Client: The target is a bacterial gamma-butyrobetaine hydroxylase-like N-terminal domain-containing protein.

Target sequence: MAGLKPNTPQPTALTLHQGARMLDIAFDDGSAFSLPCEYLRVYSPSAEVRGHGAGPGVLQTGKREVNIVAIEPVGNYAVKLVFDDGHDSGLYSWDWLFELGRDQTTLWQDYLDKLTAHGASRDQSSNASRDRLDNASRAPQRHD

Starting nanobody: EVQLVESGGGLVQAGGSLRLSCVASGISPDEPNLAWYRQPPGNERDWVATIVGKVLVYADSVKGRFTVSRDNAKNTLYLQMNSLEPEDTATYYCWDILSHIWGQGTLVTVSS

Folding the sequences together gives this model.
């Protein structure tokens, strides 16, 4: 049994747009998604990102410009996405890619909300911005 | 036991076309998990294209110009390369990701 569940939608197309930093995926149920490389990176299913089962995930920051430089098969049900920041430990099952596509709007907003709550940034120059805010760990409950 | 043999390389003018072949043995023809890489002279190997199950994916630098196709009866994968440019000059390798077996490579030289 190749998939995790019997009724998992199967991909029919996978297209990487490295210039736009987008991964397009189409499934045999007729759905199709365009997934930014940053989105895929910050929701990587690796233990480094999701945590080691017992703890919360690790908020990923500074990933706006990240790109995919290789896509490698893992059996016939997943791919490893190799990112140009050196992250290659995430194995993206067809189930996970479908979930990321289906829930993209909600998950992306959740990520942005977490960045705001932690005073963090999508940009790699966040350390310079931190000097102006003088509180890298500040939780902006009311954003004073 | 797994053996990959690339062929079809050669010298071609910019704008030209070539078709590379990867003849595989010891691999299931129904579910190839193959990738094409290339190594430009003096550089690291770069990913070109991947086939996994029924889906194909290409590096942006070759998308629209290169096409992977398969002949299951001959257990052969093809890389059709069109609109070739000098930057495509490299040794091209077929790679079976599951067995970690590389082919010997076939040299493609694109002259301007």
């Amino acid at each position: 049994m190749a998939g995790l569940k019997p009724n998992t939608p199967q991909p029919t197309a996978l297209t990487l747009h490295q210039g736009a930093r987008m991964l397009d995926i189409a499934f045999d149920d007729g759905s199709a998604f365009s997934l930014p490389c940053e989105y895929l990176r910050v929701y990587s299913p690796s233990a480094e990102v999701r945590g080691h089962g017992a703890g919360p995930g690790v908020l990923q920051t500074g990933k706006r410009e990240v790109n995919i430089v290789a896509i490698e098969p893992v059996g016939n049900y997943a791919v490893k996405l190799v990112f140009d920041d050196g992250h290659d430990s995430g194995l993206y099952s067809w189930d996970w890619l479908f979930e990321l596509g289906r829930d993209q709007t909600t998950l992306w907003q959740d990520y942005l909300d977490k960045l705001t709550a932690h005073g963090a940034s999508r940009d790699q120059s966040s350390n310079a911005s931190r000097d102006r805010l003088d509180n890298a760990s500040r939780a902006p409950q009311r954003h004073d | 036991e797994v053996q990959l043999v690339e062929s079809g390389g050669g010298l071609v003018q910019a704008g030209g076309s070539l078709r590379l072949s990867c003849v595989a043995s010891g691999i299931s023809p129904d579910e190839p998990n193959l990738a094409w890489y290339r190594q430009p002279p003096g550089n690291e190997r770069d990913w070109v294209a991947t086939i996994v199950g029924k889906v194909l994916v290409y590096a942006d630098s070759v998308k629209g110009r290169f096409t992977v196709s398969r002949d299951n009866a001959k257990n052969t994968l093809y890389l059709q390369m069109n609109s070739l440019e000098p930057e495509d000059t490299a040794t091209y390798y077929c790679w079976d990701i599951l067995s970690h077996i590389w082919g010997q490579g076939t040299l493609v030289t694109v002259s301007s």

Consultant: All structures and binding effects here are computed predictions that only experiments could confirm.

Client: Numbering each chain sequentially, what about valine in place of the binder's Leu56?

Consultant: Leu56, in CDR2, only grazes target Leu14. The modelled interaction gets weaker, so the starting design remains the parent. The variant has no reliable pose to explain why.

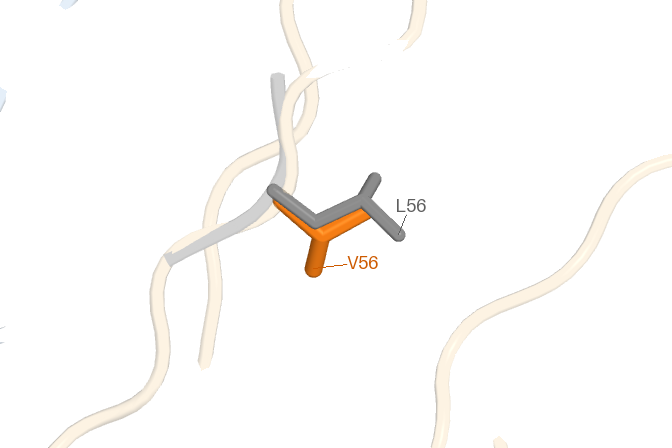
Valine in place of Leu56, overlaid on the parent's pose, with the old side chain gray, the new orange, and no target residue (blue elsewhere) near enough to draw. Throughout, dashed lines are the polar contacts of just the one model drawn; the text counts only contacts that most of the models share.

Client: And arginine in place of Thr50?

Consultant: This CDR2 threonine hydrogen-bonds to the backbone of target Ile71 and rests against Pro73. The calculation strongly disfavors the mutation. No dependable binding arrangement emerges; arginine is probably too long for this close contact.

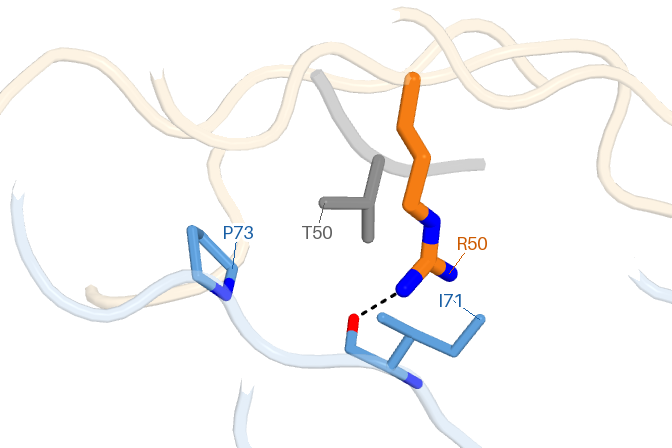
Arginine in place of Thr50, with target Ile71 and Pro73.

Client: How does isoleucine in place of Leu56 fare?

Consultant: It replaces the leucine that skims target Leu14, and is predicted to diminish binding sharply. Its placement is uncertain. Isoleucine and valine both branch next to the backbone, a shape this position may accommodate poorly.

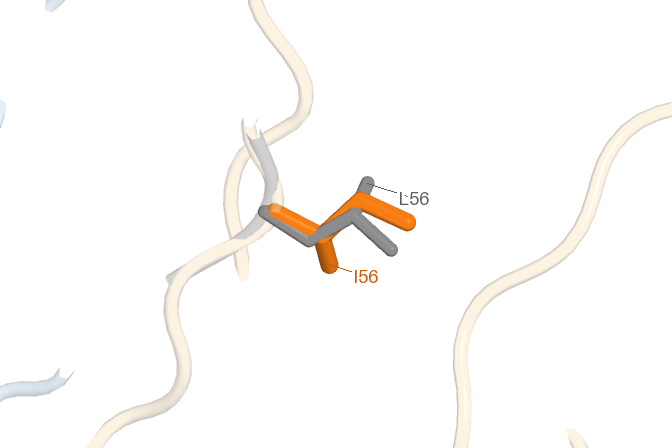
Isoleucine in place of Leu56, overlaid on the parent's pose.

Client: What about leucine in place of Thr50?

Consultant: Exchanging the threonine that meets target Ile71 and Pro73 is computed to be very unfavorable, and gives no trustworthy pose. Leucine, like arginine, adds bulk and removes the hydroxyl, suggesting that this spot needs a small hydrogen-bonding side chain.

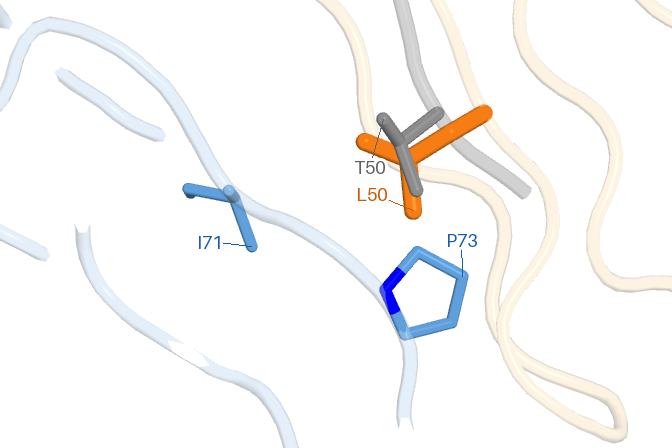
Leucine in place of Thr50, with target Ile71 and Pro73.

Client: And histidine in place of Val55?

Consultant: Val55, in CDR2, lies against target Pro11 and Leu14. The modelled interaction gets much weaker. The new contacts are uncertain, but a polar ring may suit that nonpolar patch poorly.

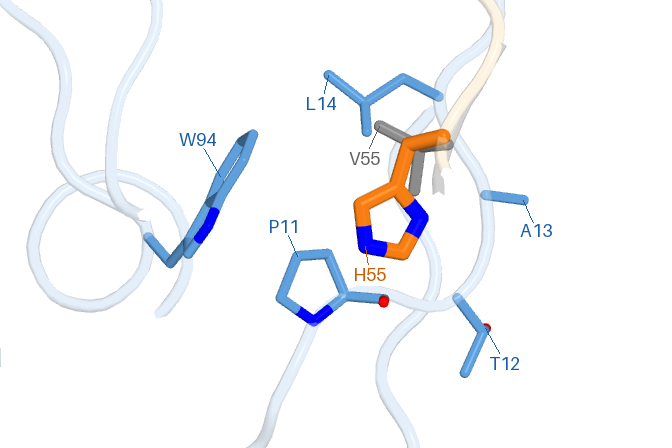
Histidine in place of Val55, with target Pro11 through Leu14 and Trp94.

Client: What happens with isoleucine in place of Val55?

Consultant: This adds a carbon to the side chain touching target Pro11 and Leu14. It is heavily disfavored by the calculation, leaving the parent unchanged. No pose is convincing. Since isoleucine is also hydrophobic, exact shape seems to matter.

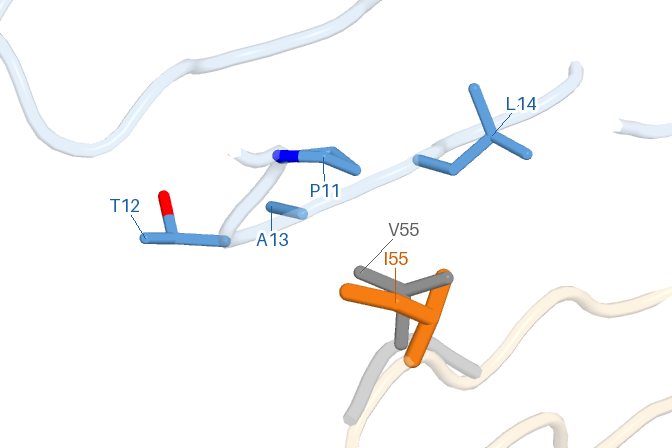
Isoleucine in place of Val55, overlaid on the parent's pose, with target Pro11 through Leu14.

Client: How about glutamate in place of Leu98?

Consultant: Leu98, in CDR3, has no consistent target contact. The mutation is predicted to boost binding greatly, and this variant becomes the parent. Glu98 hydrogen-bonds to the backbone of target Gly75, which leucine's side chain cannot do. In the binder's framework, Asp60 and Lys63 gain hydrogen bonds to the backbones of target Gln18 and Leu16, respectively. The benefit may therefore reflect better seating of the whole nanobody.

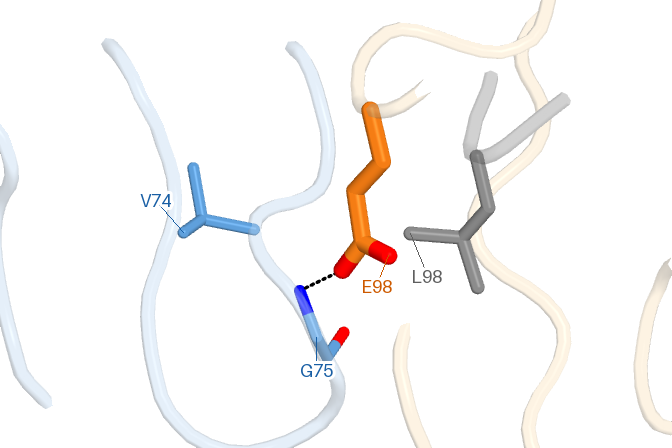
Glutamate in place of Leu98, with target Val74 and Gly75.

Client: And threonine in place of Ile97?

Consultant: Ile97, in CDR3, contacts target Glu72, Pro73 and Lys80. The modelled interaction gets stronger, so the mutation carries forward. Thr97 still rests on Glu72, and a smaller, polar side chain may suit that charged neighborhood. Binder Glu31 now meets target Gly75, and the backbone of binder Gly53 hydrogen-bonds to target Asn76, although Glu98 loses its bond to Gly75.

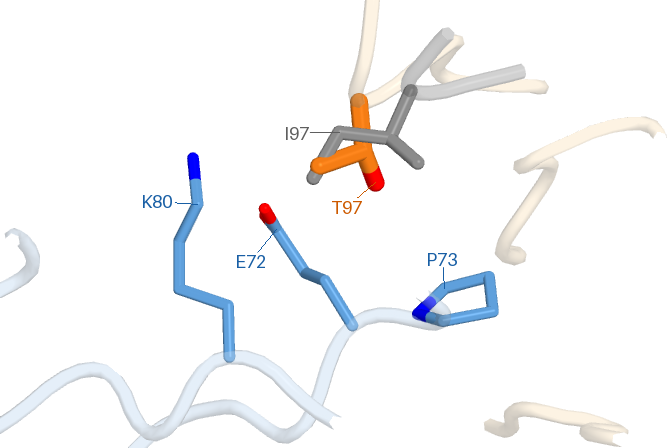
Threonine in place of Ile97, with target Glu72, Pro73 and Lys80.

Client: What about methionine in place of Val52 together with arginine in place of Gly53?

Consultant: In CDR2, Val52 nestles among target Pro73, Asn76, Val79 and Trp94, while Gly53 has that backbone bond to Asn76. The pair is computed to be unfavorable and is dropped. Met52 keeps the nonpolar contacts but loses Asn76, which Arg53 touches without the hydrogen bond. The binder shifts, costing Glu31 its contact with target Gly75 and Thr50 its packing against Ile71 and Glu72. Added bulk may displace the loop, though neither mutation can be blamed separately.

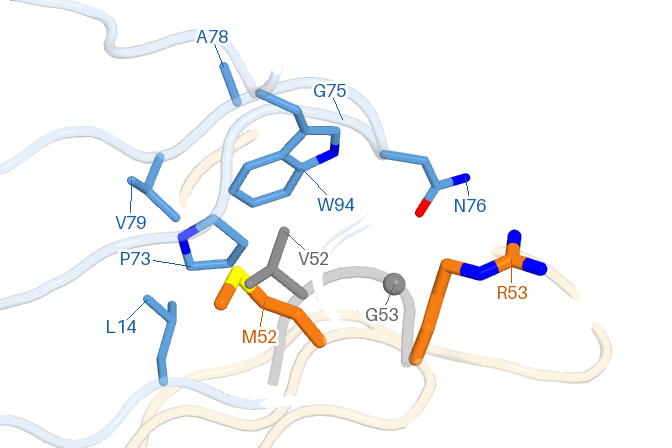
Methionine in place of Val52 and arginine in place of Gly53, with target residues including Pro73, Asn76, Val79 and Trp94.

Client: And arginine in place of Val52 with asparagine in place of Gly53?

Consultant: These replace the same valine beside target Pro73 and Trp94 and the glycine bonded to Asn76. Predicted binding diminishes steeply, and the parent stays. No reliable pose results. Burying a charge in a largely nonpolar site could be responsible, but the asparagine may contribute too.

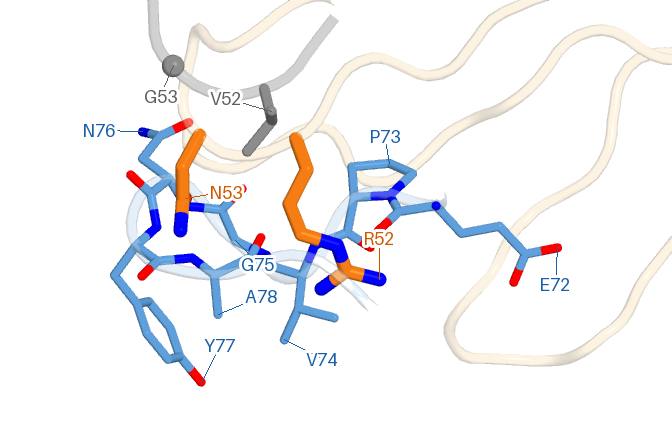
Arginine in place of Val52 and asparagine in place of Gly53, overlaid on the parent's pose, with target Glu72 through Ala78.

Client: How do isoleucine in place of Pro32 and alanine in place of Leu56 fare together?

Consultant: Pro32, in CDR1, makes no lasting target contact, and Leu56 just brushes target Leu14. The calculation favors this variant, making it the parent. Neither new residue engages the target any further. However, binder Asn33 gains contact with target Gly75 and Asn76, and binder Val57 with target Thr15. Meanwhile, Glu31 no longer rests on Gly75, nor Thr50 on Ile71, and Gly53 loses its bond to Asn76. The loops may settle differently, with the credit belonging to the pair.

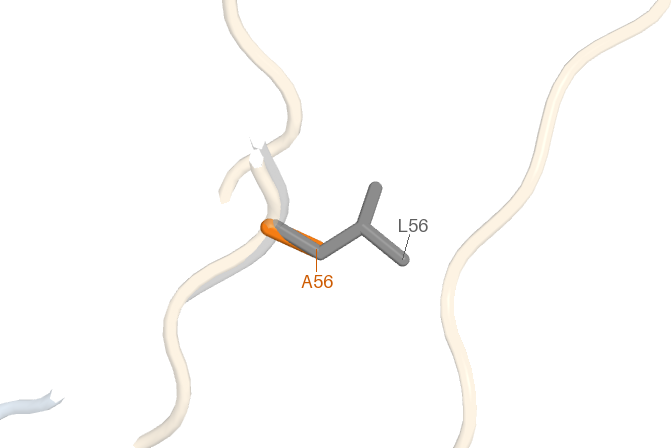
Alanine in place of Leu56, with no target residue near enough to draw.

Client: What about tyrosine in place of Trp95?

Consultant: This CDR3 tryptophan leans on target Glu72 and hydrogen-bonds to it. The modelled interaction is essentially unchanged, so Trp95 stays. Tyr95 keeps the packing without the bond, while binder Thr97 gains a hydrogen bond to Glu72, perhaps compensating.

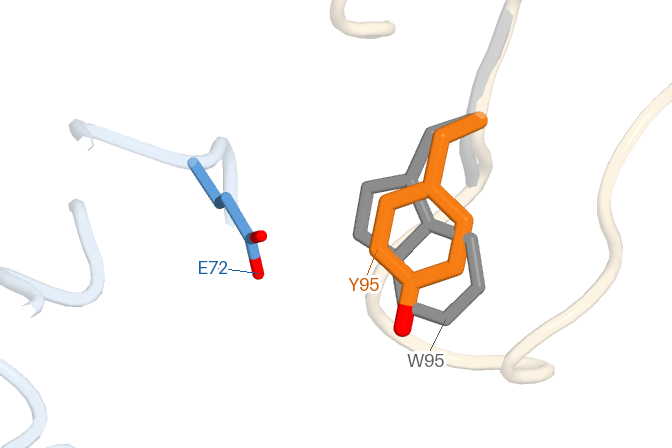
Tyrosine in place of Trp95, with target Glu72.

Client: And phenylalanine in place of Gly53?

Consultant: In this parent, Gly53 hardly reaches target Asn76. Predicted binding holds about level, and glycine is retained. Phe53 spreads over target Gln10, Pro11, Asn76 and Trp94, while binder Val52 loses contact with Asn76. A ring evidently fits, but extra contact need not bring a gain.

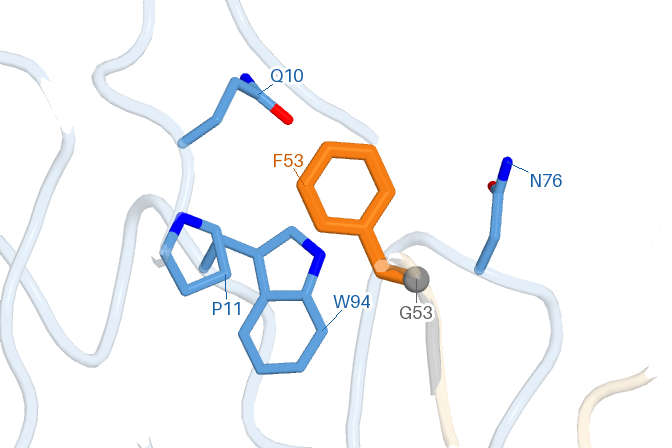
Phenylalanine in place of Gly53, with target Gln10, Pro11, Asn76 and Trp94.

Client: What happens with leucine in place of Glu98, restoring the original residue?

Consultant: In the current parent, Glu98 again hydrogen-bonds to the backbone of target Gly75. The reversal is computed to be roughly neutral, so Glu98 remains. Leu98 now lies against target Val74, which may offset the lost bond. Glutamate's earlier advantage seems to depend on the surrounding sequence.

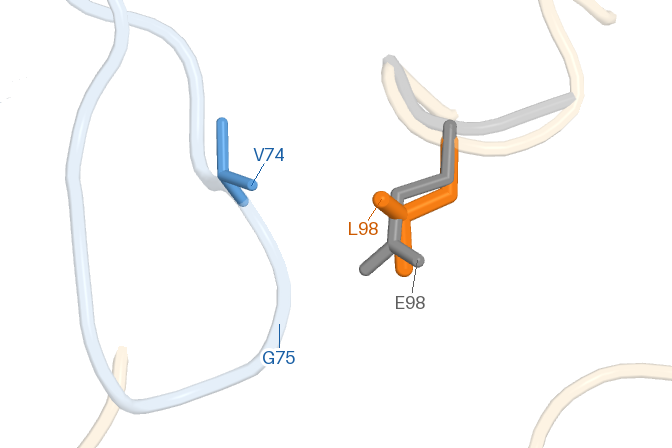
Leucine in place of Glu98, with target Val74 and Gly75.

Client: And tyrosine in place of Val55?

Consultant: Val55 here lines target Pro11, Thr12, Ala13 and Leu14. The modelled interaction gets weaker, and valine stays. Tyr55 keeps Pro11 and Leu14 and reaches Trp94, but gives up Thr12 and Ala13. Despite gains elsewhere, including binder Trp47 against target Val69, binder Asn33 loses Gly75 and Asn76, and binder Tyr37 loses its packing with Glu72. As with histidine and isoleucine, a side chain larger than valine probably fits less well.

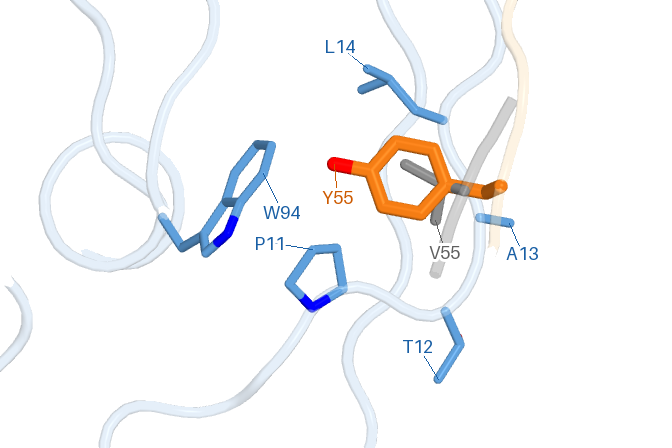
Tyrosine in place of Val55, with target Pro11 through Leu14 and Trp94.

Client: Which design comes out best overall?

Consultant: The one carrying Ile32, Ala56, Thr97 and Glu98. Its interface is confidently modelled, and its predicted binding is far stronger than the starting design's.

Final sequence: EVQLVESGGGLVQAGGSLRLSCVASGISPDEINLAWYRQPPGNERDWVATIVGKVAVYADSVKGRFTVSRDNAKNTLYLQMNSLEPEDTATYYCWDTESHIWGQGTLVTVSS

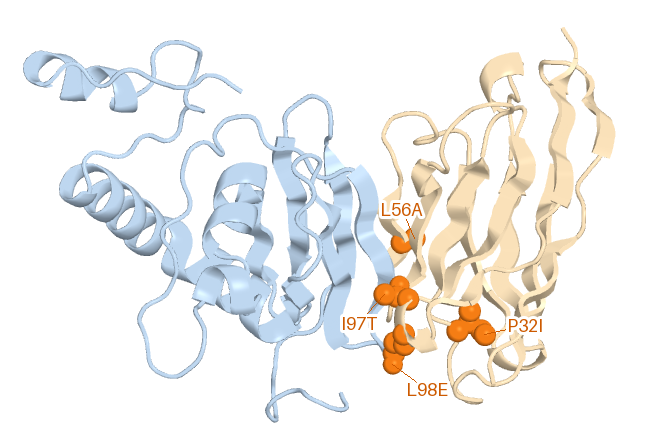
The final complex, with the target pale blue, the binder pale orange, and side chains differing from the start as orange spheres.

Client: So what does this target want from a binder?

Consultant: The predictions favor compact CDR2 side chains against the target's strands: Thr50 with its hydroxyl at the Ile71 backbone, Val55 along Pro11 to Leu14, and probably nonpolar Val52 beside Pro73 and Trp94. Binder Asn33, Tyr37, Trp47, Val57, Asp60 and Lys63 also support the modelled interface, though no variant tests them.

In CDR3, the calculation favors small, polar threonine at 97 near target Glu72. It accepts tryptophan or tyrosine at 95 and, in the final background, glutamate or leucine at 98. Alanine at 56 is favored when paired with isoleucine at 32.

The predictions argue against larger residues at 50 and 55, valine or isoleucine at 56, and enlarging 52 and 53 together, although phenylalanine alone at 53 is tolerated.